Designing a minibinder against a bacterial Rieske iron-sulfur protein

A histidine on a surface loop, close to several cysteines, is the landmark of this binding site. It belongs to the iron-sulfur subunit of a bacterial ubiquinol-cytochrome c reductase. All structures here are modelled, and every verdict on binding is a prediction drawn from them rather than a measurement.

Target sequence: MEVDISTLQPGEKLTVEWRGKPVWILKRTPQQLESLAQTESQLADPKSDRNTYPTPEYAKNQHRSIKPEVFVGVGICTHLGCSPGDKFQTGPQPSLPDDWHGGFLCACHGSTFDVAGRVFKNKPAPDNLEVPPHMYLSDTVLLIGEDKKA

Starting binder, 94 residues: PSDKEVLREMIRIAEEILEDLEEKGDREEALKKLQRVLDMPRENRHLFSKEHIKIVKDNLEWFKKNPNSDKLMIQRAREDIEYYRMLLREKENQ

Backbone model:
């Protein structure tokens, strides 16, 4: 599935459907990118080593992305399949710690994820959000569901 | 009431909370409706995990303490509608 992201602005998230699943394409702000290192010690699987919900090799990095600014993830919580909501505002909010740095909150059972879809410790969800196979066809066109295999 | 009827009522309550906040600007009425979710008969609570019920309770207390939280209440109500619709679809497919 080809997706044109040329109009996607920093802080915006586009949702597309792939195999009946919501796929998020988030263009991250510089602040969102900086937050990934700041909260890494609080994550259950910061390197995405678990394989139940796969992370492709090219996304096994701190940003979980091919290009740091653009995160591509399956928007399905790894606990029981609710879709987490955007919680990009930092600071005190219901169900979030007072020092929240941005991410996603699953409203169903309270699992939280950073802006790379990595789950925080001590949450019902056991794993990071899945990163689907994907590749860039150009600077502004993503192909979801297929990638260049090594 | 059946499980489906309870889920439809929960969706209706959340939709009314959205109307109270977005169209009427009536925060106090929205808070009363959120309290009604917690006041549902215990036999209807089996549809929801203890974790979800605790979240609703903790959020209601947070919203009461934070009078400038209408946008967050709106976002929560939308998220709850999505969750309840998911549960209803599961029941309809059984």
């Amino acid at each position: 599935m080809e997706v044109d992201i040329s109009t996607l602005q920093p802080g915006e998230k586009l949702t597309v459907e792939w195999r009946g699943k919501p796929v998020w394409i988030l263009k991250r702000t510089p602040q969102q990118l900086e937050s990934l290192a700041q909260t890494e010690s609080q994550l259950a699987d910061p390197k995405s080593d678990r394989n139940t919900y796969p992370t492709p090799e090219y996304a096994k990095n701190q940003h979980r992305s091919i290009k740091p600014e653009v995160f591509v993830g399956v928007g399905i919580c790894t606990h029981l399949g609710c879709s987490p909501g955007d919680k990009f505002q930092t600071g005190p909010q219901p169900s979030l710690p007072d020092d929240w740095h941005g991410g996603f909150l699953c409203a169903c059972h309270g699992s939280t994820f950073d802006v790379a879809g990595r789950v925080f410790k001590n949450k019902p969800a056991p794993d990071n959000l899945e990163v689907p196979p994907h590749m860039y066809l150009s600077d502004t066109v993503l192909l979801i569901g297929e990638d260049k295999k090594a | 009431p059946s499980d489906k009827e309870v889920l439809r009522e929960m969706i209706r309550i959340a939709e009314e909370i959205l109307e109270d906040l977005e169209e009427k600007g009536d925060r106090e009425e929205a808070l009363k409706k959120l309290q009604r979710v917690l006041d549902m008969p215990r036999e209807n609570r089996h549809l929801f995990s203890k974790e979800h019920i605790k979240i609703v309770k903790d959020n209601l207390e947070w919203f009461k303490k934070n009078p400038n939280s209408d946008k967050l209440m709106i976002q929560r109500a939308r998220e709850d509608i999505e969750y309840y619709r998911m549960l209803l679809r599961e029941k309809e497919n059984q």

The binder faces the target mainly with helices 3 and 4. Each variant is built on, and compared with, the best design so far, called the working design.

1. Problem: Binder Glu51, in helix 3, grazes target His109. What does p.Glu51Leu do? Solution: Computed binding goes down sharply. The variant has no reliable placement on the target, so its contacts are unknown. This edge position may favor a polar side chain.

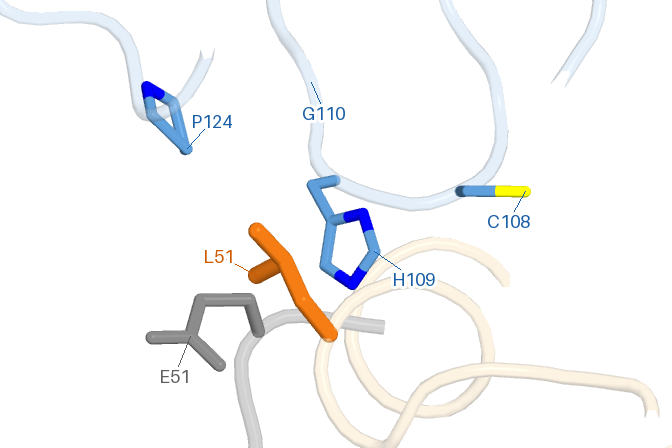
Replacement p.Glu51Leu near target His109 and Pro124, with the old side chain gray, the new one orange and target residues blue. These views use one predicted model apiece and draw its polar contacts as dashes; a bond that most other predictions lack is treated as absent in the text.

2. Problem: Binder Glu79, in helix 4, forms a salt bridge with target Lys87 and rests against Ala107. How does p.Glu79Tyr fare? Solution: Predicted affinity is much lower, and the binding arrangement is uncertain. Tyrosine cannot supply the negative charge that pairs with lysine, a plausible cause.

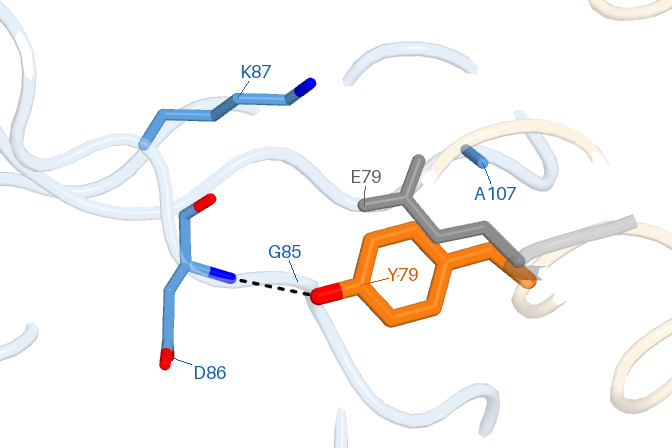
Replacement p.Glu79Tyr beside target Lys87 and Ala107.

3. Problem: Binder Phe63 (helix 3) lies against target Pro94, and binder Met86 (helix 4) against target Cys82. What follows from p.Phe63Trp + p.Met86Arg? Solution: The modelled interaction gets far weaker, leaving no trustworthy geometry. A larger ring or a charge at a nonpolar contact could be responsible.

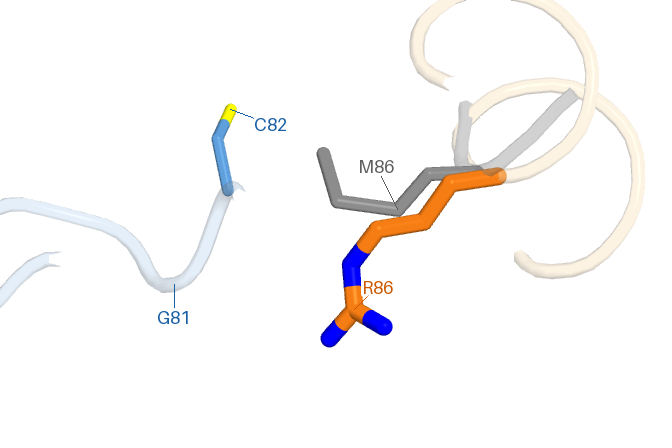
Replacement p.Met86Arg near target Gly81 and Cys82, overlaid on the earlier design's pose.

4. Problem: Binder Leu72, in helix 4, only brushes target Gln93 and Pro94. Does p.Leu72Met matter? Solution: It is predicted to destabilize the complex greatly, and the binder's position becomes unclear. Such light contacts do not explain so large an effect.

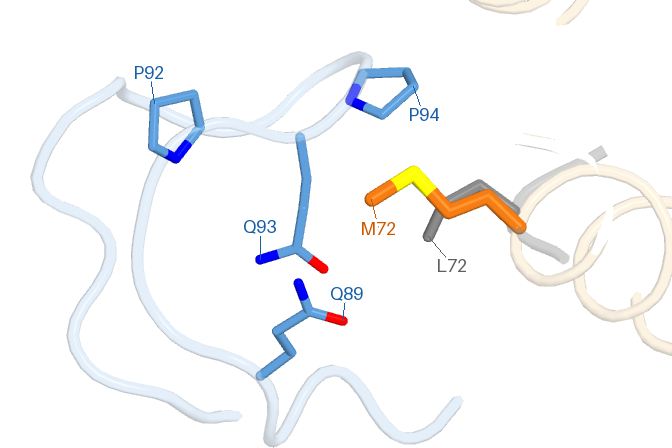
Replacement p.Leu72Met near target Gln93 and Pro94.

5. Problem: Near that leucine in helix 4, binder Gln75 hydrogen-bonds to the backbone of target Asp86. What about p.Leu72Phe + p.Gln75Asn? Solution: Computed binding goes down steeply, with no dependable model of the complex. Asparagine may be too short or phenylalanine too bulky; their effects cannot be separated.

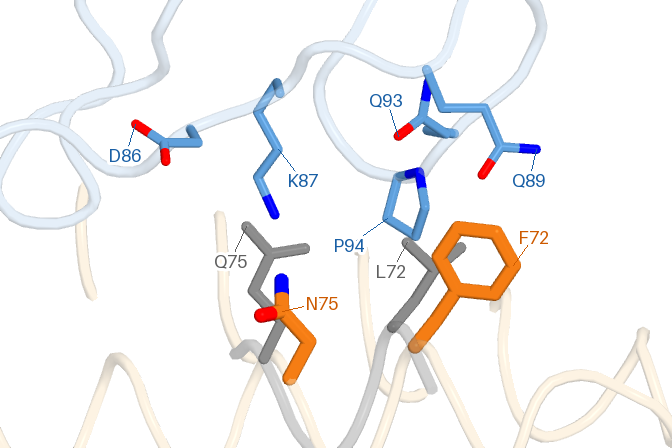
Replacements p.Leu72Phe + p.Gln75Asn near target Asp86, Lys87, Gln93 and Pro94.

6. Problem: Binder Ile55, in helix 3, leans on target His109. What does p.Ile55Met change? Solution: Predicted affinity is higher, and this becomes the working design. Met55 reaches target Ala107 and Gly110 as well as His109, so its longer, flexible chain probably fits this surface better. Binder Leu72 settles against target Pro94, while binder Gln75 loses its backbone bond.

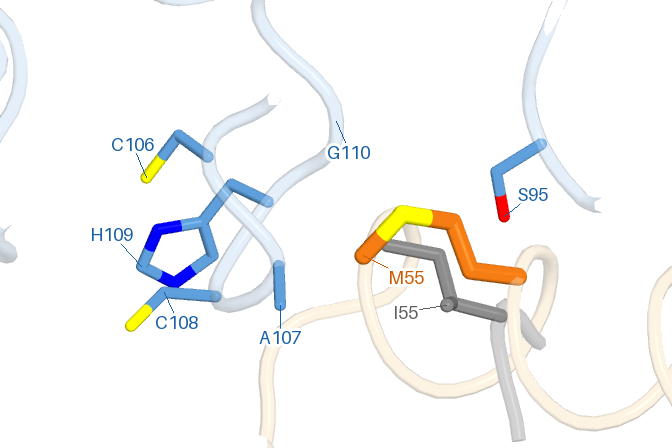
Replacement p.Ile55Met beside target Ala107, His109 and Gly110.

7. Problem: Binder Asn59 (helix 3) touches target Pro94 and hydrogen-bonds to Ser95. Binder Tyr83 (helix 4) touches target Cys82 and Cys108 and hydrogen-bonds to His109. What comes of p.Asn59Asp + p.Tyr83Phe? Solution: The modelled interaction gets weaker. Asp59 keeps the old contacts, whereas Phe83 meets Ala107 and Cys108 and loses the histidine bond. The missing hydroxyl is a likely cause, though the new charge may contribute.

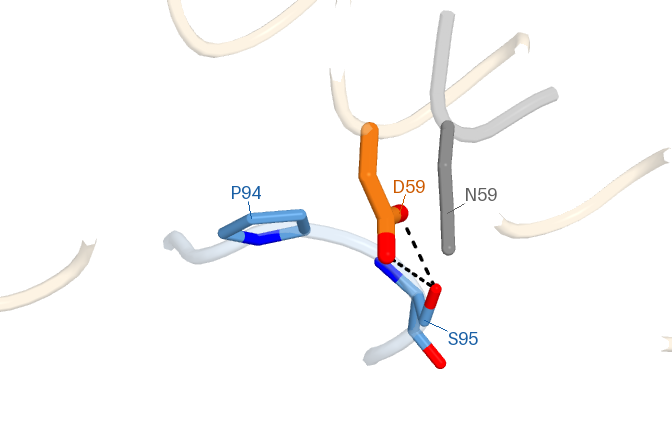
Replacement p.Asn59Asp beside target Pro94 and Ser95.

8. Problem: Binder Arg76, in helix 4, hydrogen-bonds to target Ser95 and the backbone of Ala107, against which it also lies. What is the effect of p.Arg76Asn? Solution: Predicted affinity is far lower, and no convincing docked structure emerges. Asparagine probably lacks the reach for those bonds.

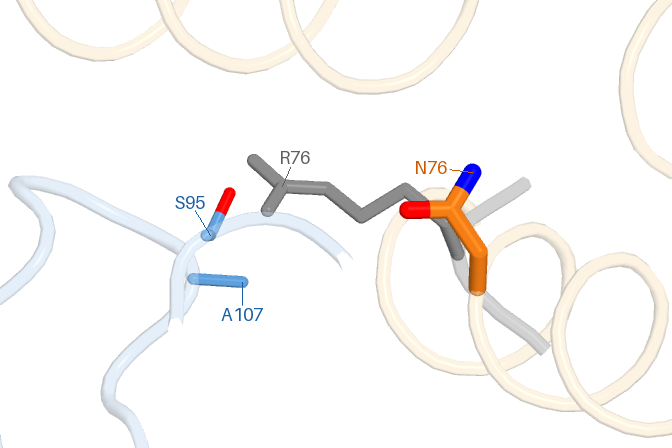
Replacement p.Arg76Asn near target Ser95 and Ala107.

9. Problem: Binder Trp62, in helix 3, covers target Gln93 and Pro94, while binder Tyr83 meets target Cys82, Cys108 and His109. How does p.Trp62Tyr + p.Tyr83Glu compare? Solution: The pair is predicted to destabilize the complex severely, and its contacts cannot be read reliably. Both replacements reduce aromatic surface, and either could account for the loss.

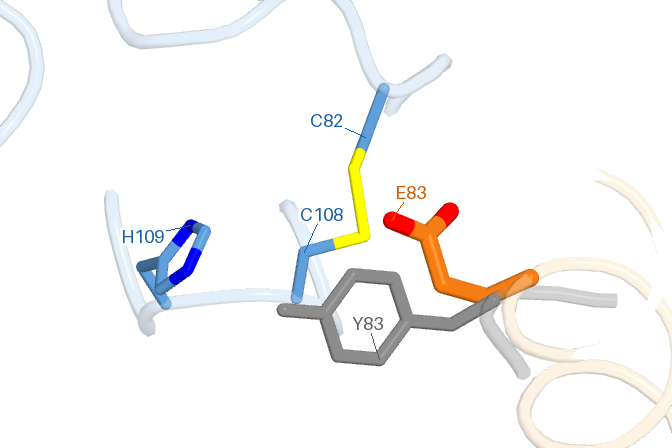
Replacement p.Tyr83Glu near target Cys82, Cys108 and His109, overlaid on the earlier design's pose.

10. Problem: Binder Asn59 touches target Pro94 and bonds to Ser95, and binder Gln75 now just skims target Asp86 and Lys87. What results from p.Asn59Pro + p.Gln75Glu? Solution: Computed binding goes up greatly, and both replacements join the working design. Glu75 forms a salt bridge with Lys87. Pro59 gives up the hydrogen bonds but stays against Pro94. Binder Met55 spreads to target Ser95 and Leu105, and binder Arg76 switches its backbone bond from Ala107 to Pro94. Charge pairing and closer packing may both help; neither replacement is tested alone.

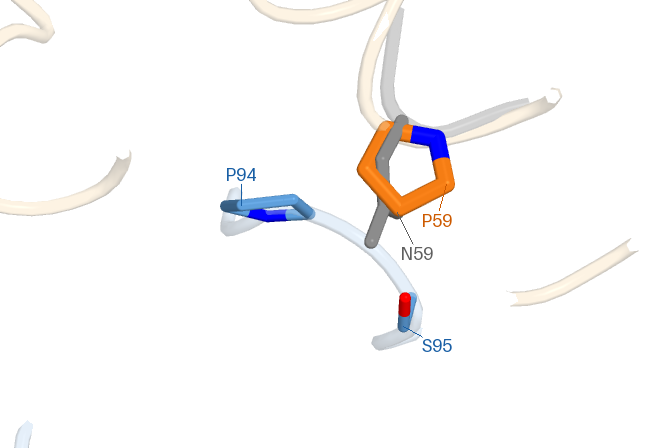
Replacement p.Asn59Pro beside target Pro94 and Ser95.

11. Problem: Binder Pro41, in helix 2, makes no lasting contact with the target. What does p.Pro41Leu do? Solution: The modelled interaction gets stronger, so the working design takes on Leu41. It too stays clear of the target, so contacts do not explain the gain. Leucine might support the helix better than proline.

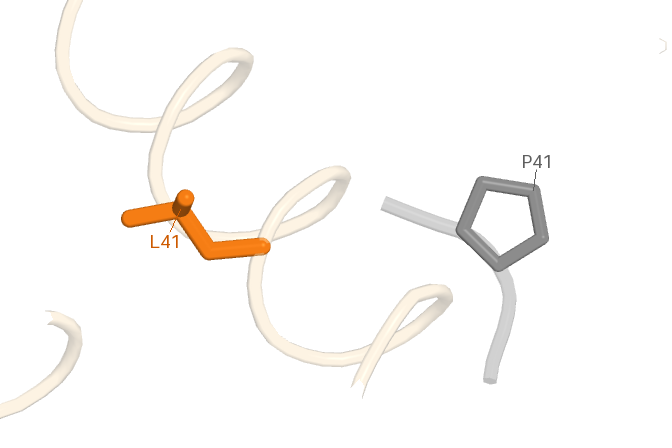
Replacement p.Pro41Leu, with the old binder overlaid on the new pose and no target residue close enough to draw.

12. Problem: Binder Phe63 rests on target Pro94. How does p.Phe63Trp fare by itself? Solution: Predicted affinity is lower. Trp63 still meets Pro94, so no lost contact explains the drop; the larger ring may fit less comfortably.

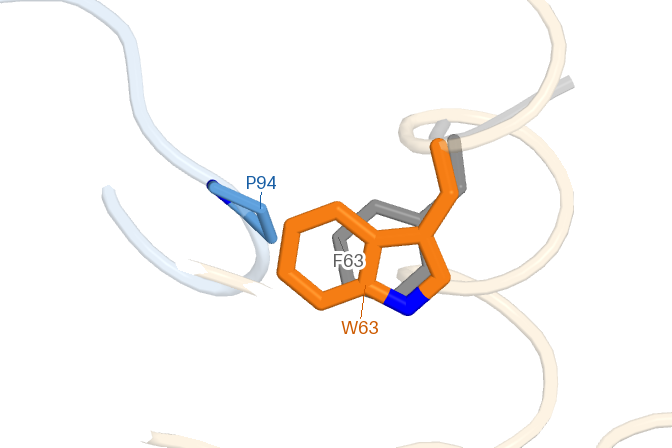
Replacement p.Phe63Trp beside target Pro94.

13. Problem: Binder Asp26 sits in a loop without steady target contact, and binder Met86 touches target Cys82. What happens with p.Asp26Asn + p.Met86Phe? Solution: Computed binding is essentially unchanged, and the working design stays as it is. Asn26 remains off the interface, and Phe86 lies against target Gly81 instead. One nonpolar contact seems to stand in for another.

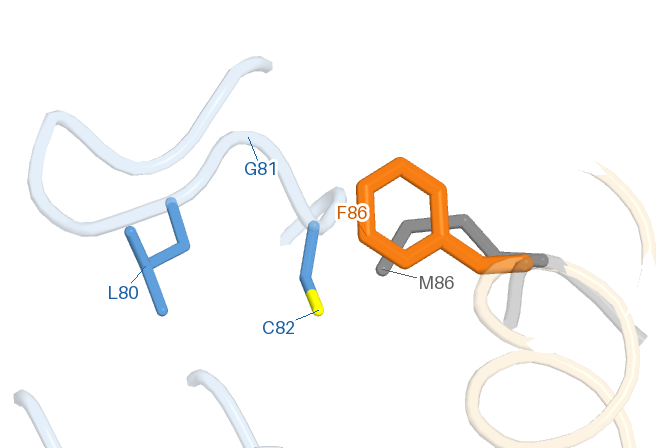
Replacement p.Met86Phe near target Leu80, Gly81 and Cys82.

14. Problem: Binder Arg76 now hydrogen-bonds to target Ser95 and the backbone of Pro94. What about p.Arg76His? Solution: The replacement is predicted to destabilize the complex. His76 holds no steady contact with the target, suggesting, as asparagine does, that this position needs arginine's length.

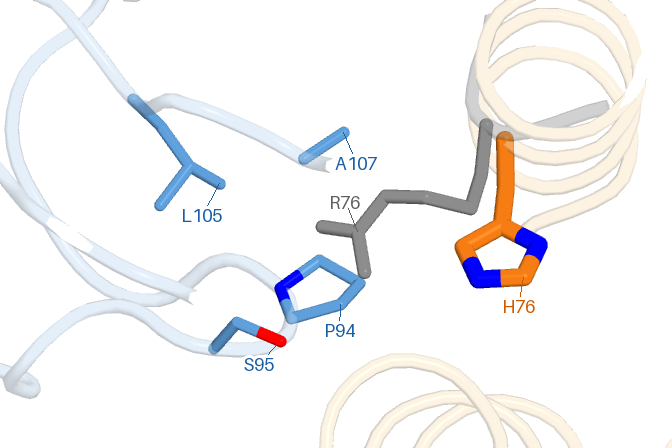
Replacement p.Arg76His near target Pro94, Ser95 and Ala107.

15. Problem: Binder Met55 spans target Ser95, Leu105, Ala107, His109 and Gly110, and binder Trp62 covers target Gln93 and Pro94. What does p.Met55Ile + p.Trp62Tyr give? Solution: Computed binding goes down. Ile55 retains only Ala107 and Gly110, Tyr62 only Pro94, and binder Pro59 and Phe63 both leave Pro94. Thinner packing along helix 3 is the likely reason. This agrees with variant 6, but the share due to Tyr62 is unknown.

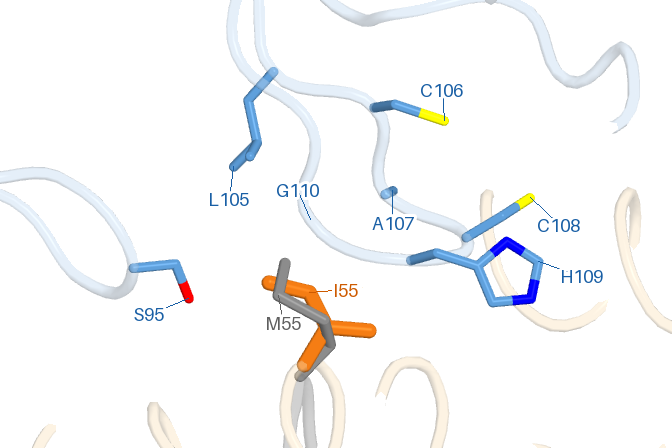
Replacement p.Met55Ile among target Ser95, Leu105, Ala107, His109 and Gly110.

16. Problem: Binder Tyr83 lies against target Cys82, Cys108 and His109, hydrogen-bonding to the last. How does p.Tyr83Ile compare? Solution: The modelled interaction gets weaker. Ile83 reaches only Ala107 and Cys108, and binder Arg76 loses its hydrogen bonds. Together with variant 7, this suggests that tyrosine's reach and hydroxyl both matter.

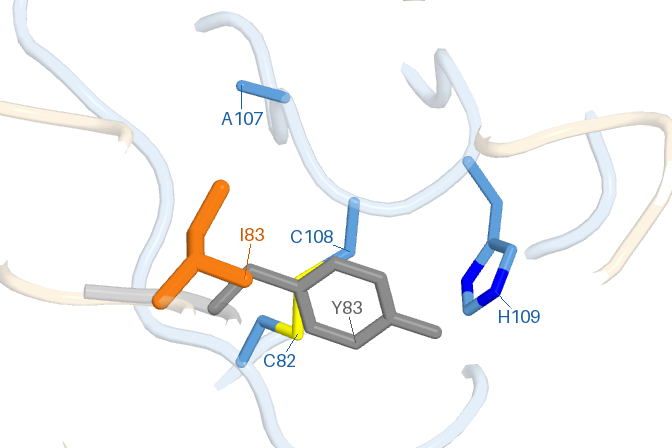
Replacement p.Tyr83Ile near target Cys82, Ala107, Cys108 and His109.

17. Problem: Binder Phe63 contacts target Pro94. What follows from p.Phe63Leu? Solution: Predicted affinity is much lower. Leu63 has no lasting hold on the target. Binder Trp62 also parts from Gln93, Glu79 from Lys87 and Met86 from Cys82. Aromatic rings stack well on proline, and this one may steady the whole interface.

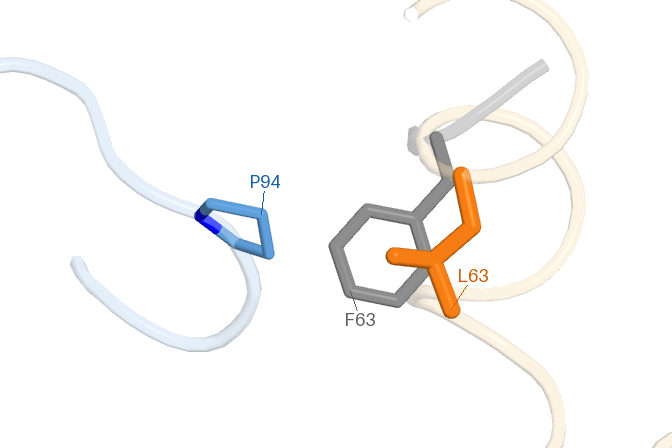
Replacement p.Phe63Leu near target Pro94.

18. Problem: Binder Leu72 grazes target Pro94, while binder Glu79 pairs with target Lys87 and touches Ala107. What is the effect of p.Leu72Asp + p.Glu79Tyr? Solution: Computed binding goes down sharply. Asp72 makes no steady contact. Tyr79 hydrogen-bonds to the backbones of target Ser83 and Ala107 and lies along Cys106, Ala107 and Cys108. However, its salt bridge is gone, and binder Phe63 and Arg76 let go of Pro94. As in variant 2, the lost charge probably matters, although Asp72 may share the blame.

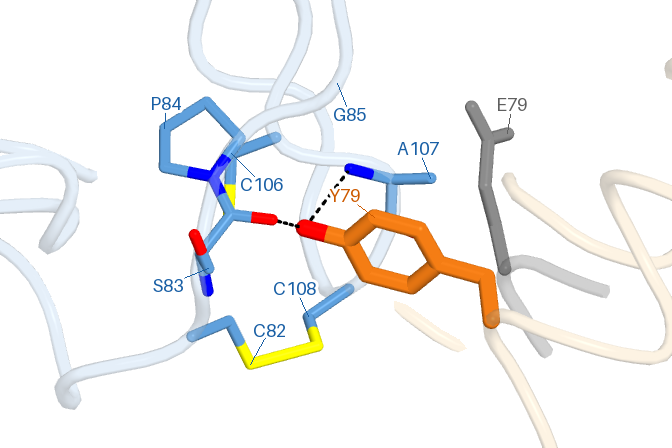
Replacement p.Glu79Tyr near target Ser83, Cys106, Ala107 and Cys108.

The best design overall is variant 11, carrying p.Pro41Leu + p.Ile55Met + p.Asn59Pro + p.Gln75Glu. Its predicted affinity is far higher than the starting binder's, and its interface is modelled with confidence.

Final sequence: PSDKEVLREMIRIAEEILEDLEEKGDREEALKKLQRVLDMLRENRHLFSKEHIKMVKDPLEWFKKNPNSDKLMIERAREDIEYYRMLLREKENQ

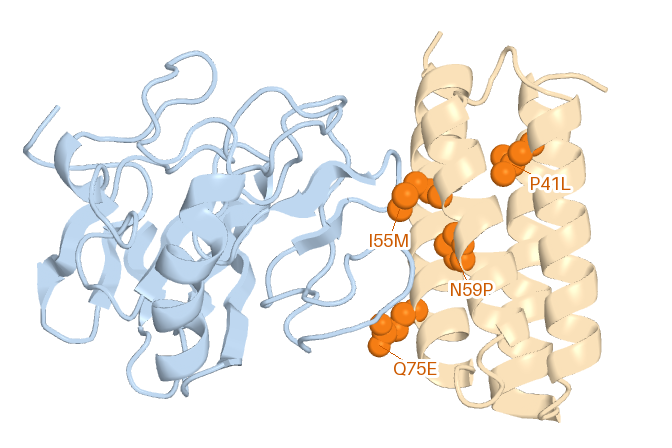
The final complex, with the target pale blue, the binder pale orange and side chains that differ from the start as orange spheres.

Against this target, the predictions favor packing over two loops, backed by well-placed polar groups. Around target His109, they favor a long, flexible methionine at binder position 55 and a tyrosine at 83 that both packs and hydrogen-bonds. Binder Glu51 touches that histidine too, and binder His52 bonds to the backbone of target Cys108. Target Pro94 is best covered by binder Trp62 and Phe63, with Pro59 alongside and Arg76 reaching its backbone and Ser95. Target Lys87 suits glutamates at binder positions 75 and 79, although Glu75 is tested only together with Pro59. Binder position 86 appears to accept either methionine or phenylalanine, and leucine is preferred to proline at 41, away from the interface.

The predictions argue against shortening Arg76, giving up the charge of Glu79, making Phe63 larger or nonaromatic, or removing the ring or hydroxyl of Tyr83. They also advise caution with lightly touching residues, since every variant that alters Glu51 or Leu72 has much lower computed binding.